Side chains at the interface of a minibinder and a MafI family immunity protein

The starting design is a 91-residue minibinder that lays its third and fourth helices against a mostly helical face of its target, a MafI family immunity protein from Mycobacteriaceae. All structures and effects on binding here are computed, not measured.

Target sequence: MSSSELSDVAWDLVEHCRAALSIPELNTAFVRLGVGDYSEAMVVALKSLTRSAGPPLTDQLLARLTSVEQTYHVEREFSELLAAAPRSG

Starting binder: PSEEDRRKLRRIRAGLIELLDNIDSMDSEGIERLKELQRELEGVDVKDPQIRSKIARVRRILEEPEPILLEYLEGLIAAMMGIVKKELESN

Co-folded model of the target and the binder:
Amino acid sequence: MSSSELSDVAWDLVEHCRAALSIPELNTAFVRLGVGDYSEAMVVALKSLTRSAGPPLTDQLLARLTSVEQTYHVEREFSELLAAAPRSG
Amino acid sequence: PSEEDRRKLRRIRAGLIELLDNIDSMDSEGIERLKELQRELEGVDVKDPQIRSKIARVRRILEEPEPILLEYLEGLIAAMMGIVKKELESN
Repeated sequence: MSSSELSDVAWDLVEHCRAALSIPELNTAFVRLGVGDYSEAMVVALKSLTRSAGPPLTDQLLARLTSVEQTYHVEREFSELLAAAPRSG
Repeated sequence: PSEEDRRKLRRIRAGLIELLDNIDSMDSEGIERLKELQRELEGVDVKDPQIRSKIARVRRILEEPEPILLEYLEGLIAAMMGIVKKELESN
């Protein structure tokens, strides 16, 4: 029930990272989105940013991800990757 | 959703399951079938704007060239199944 914003943020993050995701990573991310494993989908996307080549997180997306982290039970790996993720500014 | 829309959603789900069952032999015909299922999904009167937004995102992704789509088709089918499931579960 309370996962509506989690789903929306996960879809938006995967879209943000689309150009940085390899084809197998993109496939995995969409599978995770489809089955409702939103934390796992976001982990795949954030790993692509750590590897570089992807656009850094915007302030808006970072704020939404931080809000999701504070509001929902997300995996520790997500929190660690979010803390390490490149920012635009 | 209405009972008519629930029937459409179940039919779309069945079509997606069939595509997934044949994922290893997918080609241009399979992509055309997926696009047809997406158009049927757009015909459902989805009230939740967040679910409608995800349907629209899939539509935009399916506008990519077919060789690209073939490479992550399993993910696209799974994403559409997730959307259908969410709408069937809504009240």

From helix 3, binder Lys54 and Arg57 form salt bridges with target Asp8 and Asp12, and Glu64 in the following loop pairs with target Arg18. Helix 4 covers a more hydrophobic stretch of the target that includes Trp11, Ile23, Phe30 and Val31. Each round alters the running best, initially this design. Substituted residues are always the binder's, and the partners they touch are the target's.

Round 1 tries Leu76→Phe/Ala78→Leu. Leu76 grazes target Phe30, and Ala78 rests on Val31. If this pair goes ahead, the running best is predicted to remain much the better binder. The larger side chains find no new partners, and binder Glu74 loses Val31, so the added bulk may fit poorly.

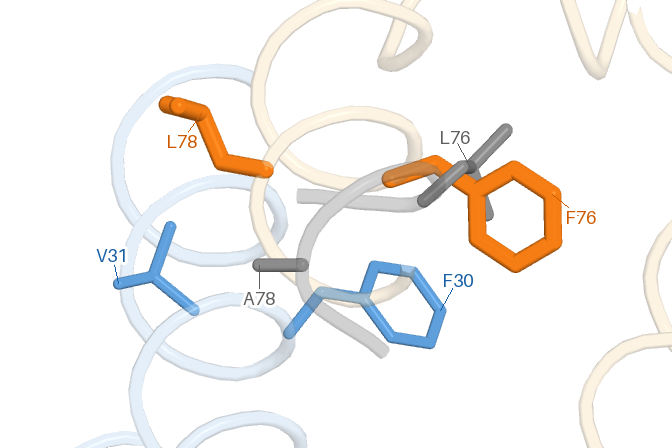
Leu76→Phe/Ala78→Leu, with old side chains gray, new ones orange, and target Phe30 and Val31 blue. Each close-up shows one of several predicted models, with close polar atoms joined by dashes; the text counts only contacts that most of the models share.

Round 2 tries Ile83→Leu/Lys86→Glu. Ile83 lies against target Trp11, while Lys86 only skims Ser3 and Tyr38. After these substitutions, predicted affinity is far higher, and the variant becomes the running best. Leu83 keeps Trp11, Glu86 hydrogen-bonds to Ser7 and Tyr38, and binder Lys54 adds packing against Asp8. A carboxylate suits those hydroxyl groups, though neither substitution can be credited alone.

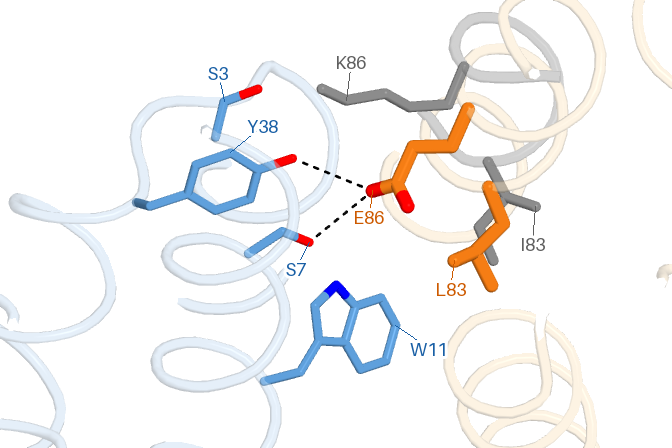
Ile83→Leu/Lys86→Glu beside target Ser3, Ser7, Trp11 and Tyr38.

Round 3 tries Glu71→Val/Gly82→Leu. Glu71 leans on target Ile23, and Gly82 just reaches Gly34. The mutant is classed as strongly affinity-reducing in the prediction. It has no reliable placement on the target, so its contacts cannot be read. Facing glycines let helices approach closely, and leucine may prevent that.

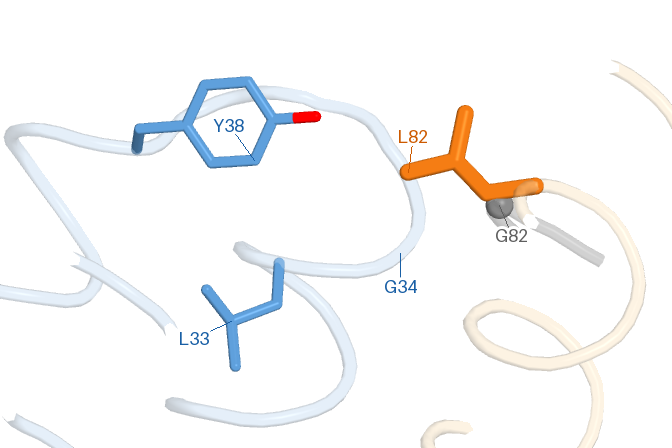
Gly82→Leu beside target Leu33, Gly34 and Tyr38.

Round 4 tries Leu83→Asp/Glu86→Phe, replacing the residues that touch target Trp11 and bond to Ser7 and Tyr38. The modelled interaction loses much of its strength against the running best. No dependable arrangement of the complex emerges. Burying a charge against tryptophan is probably costly, and phenylalanine cannot supply glutamate's hydrogen bonds.

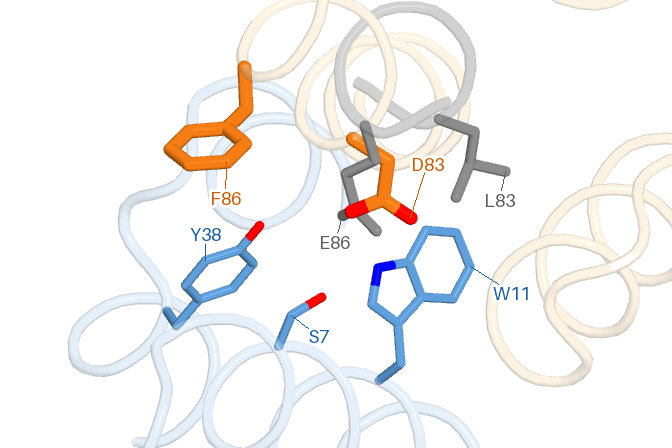
Leu83→Asp/Glu86→Phe, laid onto the earlier design's pose, with target Ser7, Trp11 and Tyr38.

Round 5 tries Leu83→Pro/Glu86→Ala at the same positions, facing target Trp11, Ser7 and Tyr38. The change seems to hurt predicted binding badly. Neither new residue holds a consistent contact, and helix 3 contacts rearrange. Proline likely disturbs helix 4, while alanine has no polar side chain to offer.

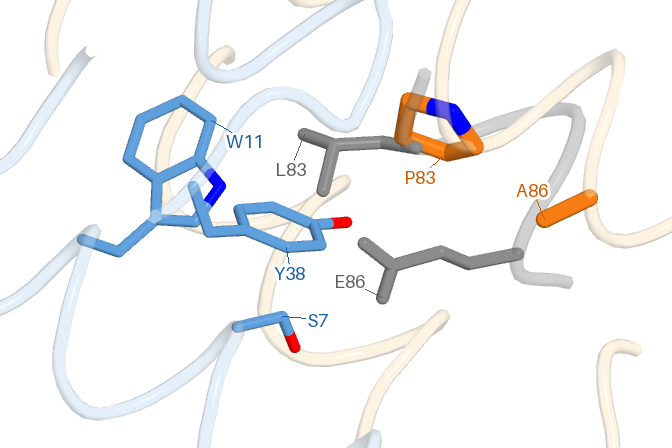
Leu83→Pro/Glu86→Ala beside target Ser7, Trp11 and Tyr38.

Round 6 tries Gln50→Asn/Lys54→Trp. Both old residues touch target Asp8, Lys54 through a salt bridge, and Lys54 also bonds to Ser7 and lies along Trp11. If this pair goes ahead, the running best is expected to bind far better than the variant. The binder shifts, with Trp54 against Trp11 and Gly34 and Asn50 making only glancing contacts. Trading a charge pair for a bulky ring plausibly unseats it.

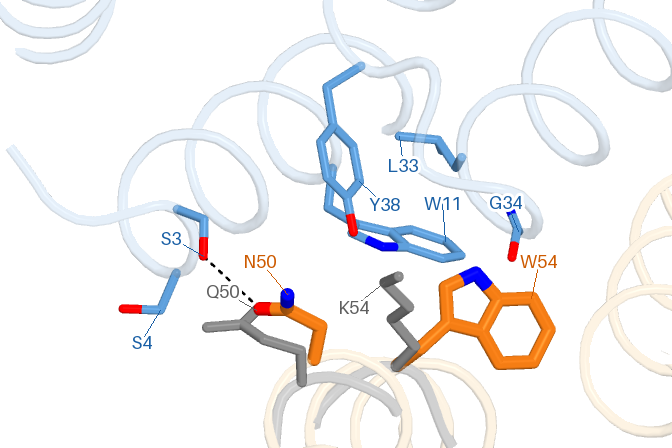
Gln50→Asn/Lys54→Trp, with the old binder laid onto the new pose, near target Ser3, Ser4, Trp11, Gly34 and Tyr38.

Round 7 tries Gln50→Asn/Leu83→Tyr, where the old residues meet target Asp8 and Trp11 respectively. Afterward, computed affinity is far lower. Asn50 moves to Ser4, and Tyr83 bonds to Trp11 and touches Gly34, but binder Lys54 loses its packing against Asp8. The ring may crowd this region, although Asn50 could also be responsible.

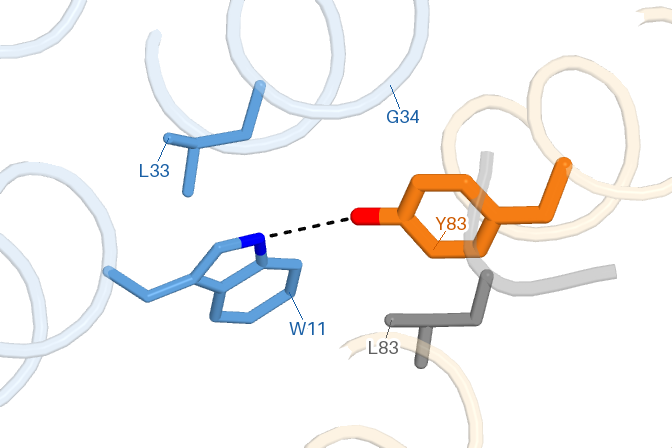
Leu83→Tyr beside target Trp11, Leu33 and Gly34.

Round 8 tries Ile68→Val/Ala78→Tyr. Ile68 brushes target Ile23, and Ala78 sits on Val31. The prediction classes this mutant as affinity-enhancing, and both substitutions are carried forward. Val68 has no lasting contact, Tyr78 spans Val31 and Val35, and binder Glu74 gains a hydrogen bond to Asn27. Covering more hydrophobic surface may contribute to the gain.

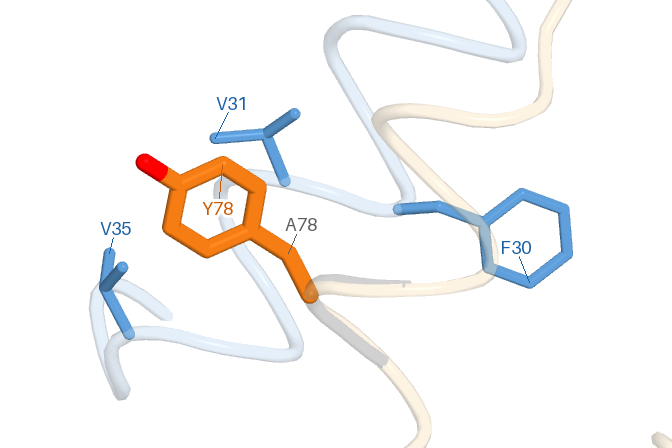
Ala78→Tyr beside target Phe30, Val31 and Val35.

Round 9 tries Gln50→Tyr/Glu86→Arg. Gln50 touches target Asp8, and Glu86 bonds to Ser7. The variant's predicted interaction loses strength against the running best. Tyr50 keeps Asp8, while Arg86 keeps Ser7 and forms a salt bridge with Asp8. Binder Lys54 gives up both those partners and pairs with Asp12, suggesting that the positive side chains compete.

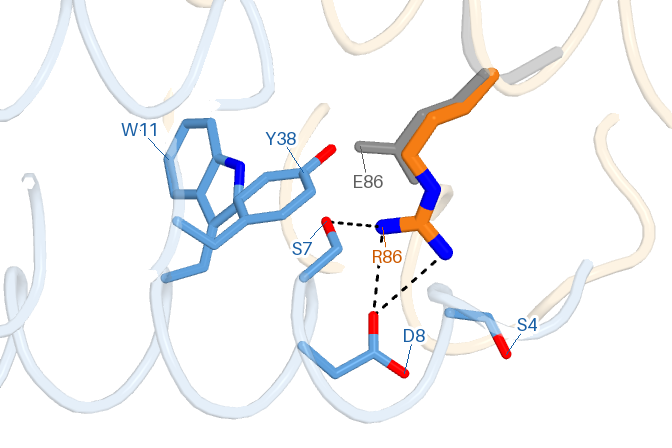
Glu86→Arg beside target Ser4, Ser7, Asp8, Trp11 and Tyr38.

Round 10 tries Lys54→Gln/Tyr72→Leu. Lys54 engages target Ser7, Asp8 and Trp11, and Tyr72 covers Ile23, Leu26, Asn27 and Phe30. The change seems to do little to predicted binding, so the running best stays. Gln54 touches and hydrogen-bonds to Trp11, and Leu72 keeps all but Phe30. The salt bridge appears replaceable, unless the substitutions offset each other.

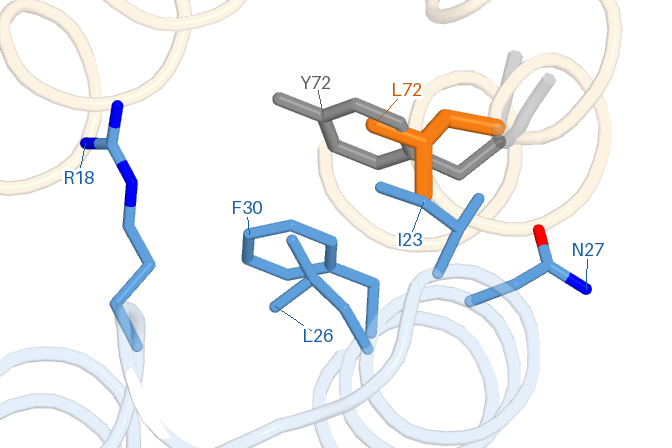
Tyr72→Leu beside target Ile23, Leu26, Asn27 and Phe30.

Round 11 tries Ile61→Val/Glu86→Ile. Ile61 nestles against target Arg18 and Phe30, and Glu86 bonds to Ser7. If this pair goes ahead, the running best is predicted to stay the better binder. Val61 scarcely reaches Phe30, Ile86 touches Ser2, and binder Lys54 also loses its bond to Ser7. Looser packing and lost hydrogen bonds could both contribute.

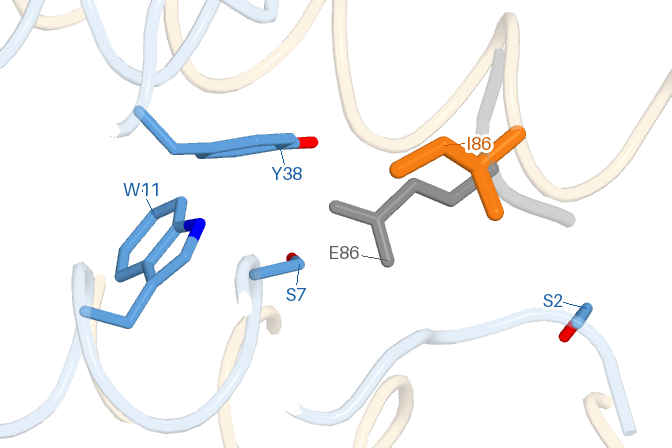
Glu86→Ile beside target Ser2, Ser7, Trp11 and Tyr38.

Round 12 tries Arg57→Phe/Tyr72→Leu. Arg57 bonds to the backbone of target Trp11, pairs with Asp12 and touches Glu15, while Tyr72 covers Ile23, Leu26, Asn27 and Phe30. After these substitutions, predicted affinity is higher, and this becomes the running best. Phe57 settles among Trp11, Val14, Glu15 and Phe30, and Leu72 again gives up Phe30. Binder Arg60 gains a salt bridge to Glu15, and Val68 reaches Ile23. A ring probably suits this largely hydrophobic patch, though Phe57 is not tested alone.

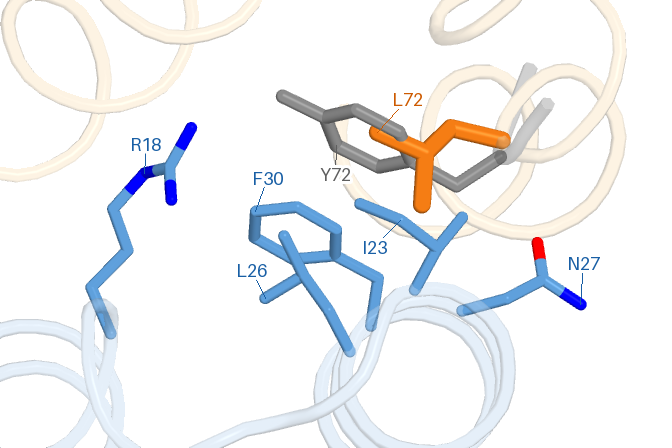
Tyr72→Leu with target Arg18, Ile23, Leu26, Asn27 and Phe30.

Round 13 tries Tyr78→Ala/Leu83→Ile, restoring two starting residues. Tyr78 covers target Val31 and Val35, and Leu83 meets Trp11. The mutant is computed to be roughly affinity-neutral and is not kept. Ile83 holds Trp11, while Ala78 makes only faint contacts. Neither tyrosine nor leucine appears essential here, a caution against crediting them with the earlier gains.

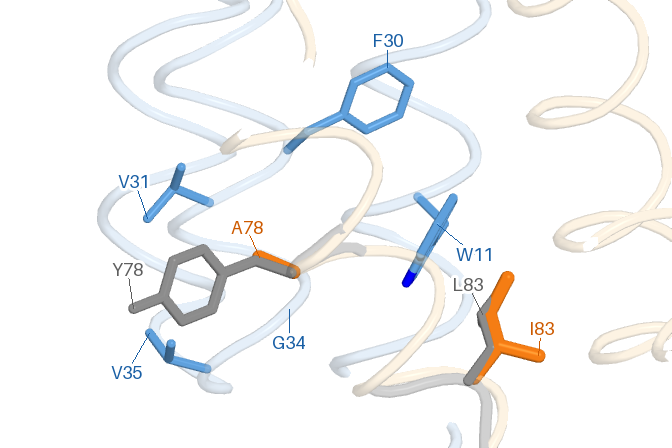
Tyr78→Ala/Leu83→Ile beside target Trp11, Val31 and Val35.

Round 14 tries Asp48→Ser/Leu72→Lys. Asp48, in a loop, bonds to target Ser3, and Leu72 touches Ile23, Leu26 and Asn27. The modelled interaction keeps about the strength of the running best, which stays. Ser48 has no stable partner, and Lys72 retains Leu26 and Asn27. Lysine's long hydrocarbon stem may stand in for leucine.

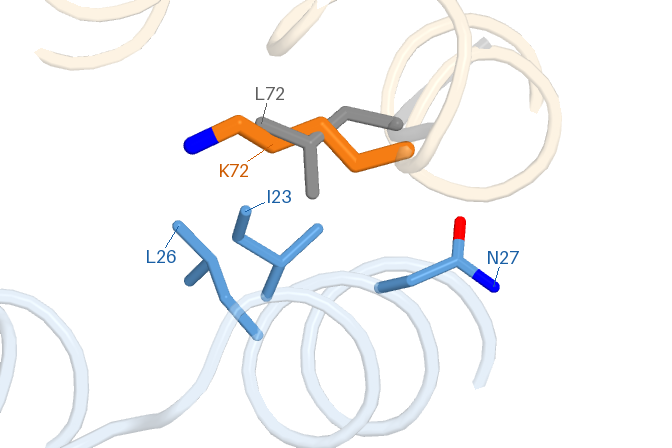
Leu72→Lys beside target Ile23, Leu26 and Asn27.

Round 15 tries Glu64→Tyr/Gly75→Tyr. Glu64 pairs with target Arg18, and the backbone of Gly75 bonds to Asn27. The change seems to hurt predicted binding. Tyr64 hydrogen-bonds to Arg18 in place of the salt bridge. Tyr75 lies on Asn27 and Val31 without the backbone bond, and binder Val68, Leu72 and Glu74 lose contacts, as though the ring props helix 4 away.

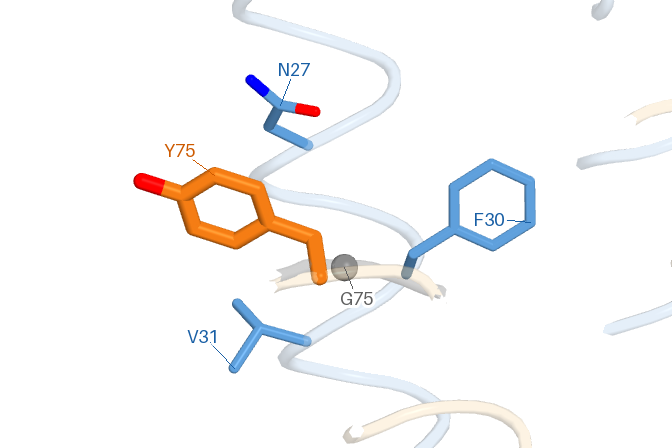
Gly75→Tyr beside target Asn27, Phe30 and Val31.

Round 16 tries Leu73→Phe/Tyr78→Ser. Leu73 grazes target Asn27, and Tyr78 spans Val31 and Val35. If this pair goes ahead, the running best is expected to be roughly matched, so it stays. Phe73 remains peripheral, while Ser78 touches Val31 and bonds to its backbone, perhaps compensating for the lost ring.

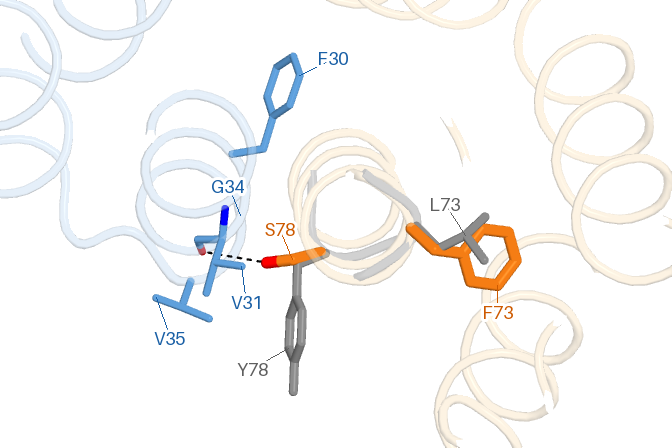
Leu73→Phe/Tyr78→Ser beside target Phe30, Val31, Gly34 and Val35.

Round 17 tries Arg60→Asn/Glu74→Phe. Arg60 pairs with target Glu15, and Glu74 rests on Val31. Afterward, predicted affinity is about the same, and neither substitution is kept. Asn60 holds no regular contact, and Phe74 only skims Asn27 and Val31. The lost salt bridge probably adds little, as is common for charges exposed to water.

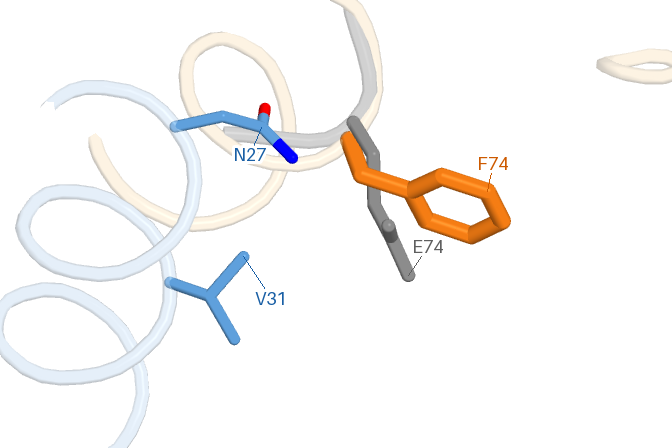
Glu74→Phe beside target Asn27 and Val31.

Round 18 tries Gly75→Tyr/Leu76→Ile. Gly75 makes its backbone bond to target Asn27, and Leu76 now lies against Phe30. The prediction classes the mutant as affinity-reducing. Ile76 keeps Phe30, but Tyr75 again trades the bond for packing against Asn27 and Val31, and binder Val68 and Leu72 lose Ile23. The resemblance to round 15 suggests crowding at position 75, though neither round isolates it.

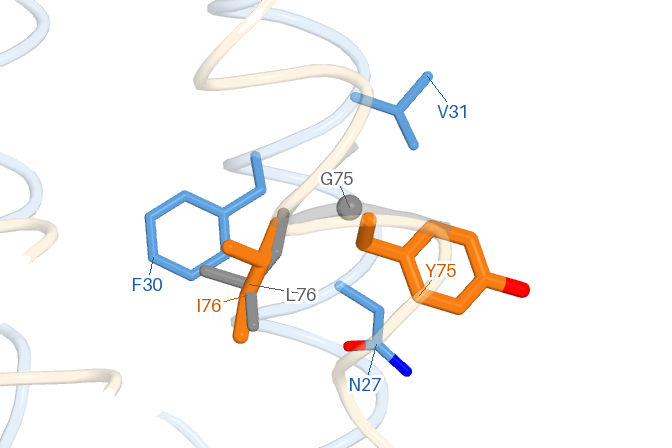
Gly75→Tyr/Leu76→Ile beside target Asn27, Phe30 and Val31.

The best design overall comes from round 12 and carries Arg57→Phe/Ile68→Val/Tyr72→Leu/Ala78→Tyr/Ile83→Leu/Lys86→Glu. Its interface is modelled with confidence, and it is predicted to bind far better than the start.

Final binder: PSEEDRRKLRRIRAGLIELLDNIDSMDSEGIERLKELQRELEGVDVKDPQIRSKIAFVRRILEEPEPVLLELLEGLIYAMMGLVKEELESN

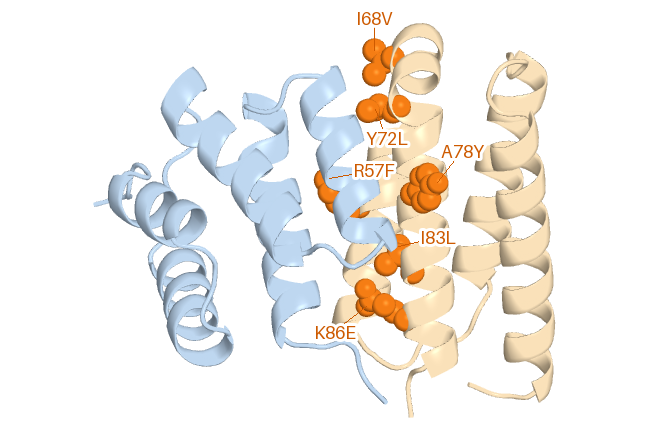
The final complex, with the target pale blue, the binder pale orange and side chains that differ from the start as orange spheres.

For this target, the predictions favor a hydrophobic center around its Trp11 and Phe30, supplied by binder Phe57, Ile61, Leu76, Ala79 and leucine or isoleucine at 83. Beside that center they favor polar partners: glutamate at 86 for target Ser7 and Tyr38, lysine or possibly glutamine at 54, and perhaps glutamate at 64 for target Arg18. Binder positions 48, 60, 72, 73 and 74 tolerate the alternatives tried, and 78 accepts tyrosine, alanine or serine.

Because the substitutions come in pairs, what to avoid is an inference. The predictions favor keeping glycine at binder positions 75 and 82, where helix 4 passes target Asn27 and Gly34. They disfavor tryptophan at 54, aspartate, proline or tyrosine at 83, and positive or nonpolar side chains at 86.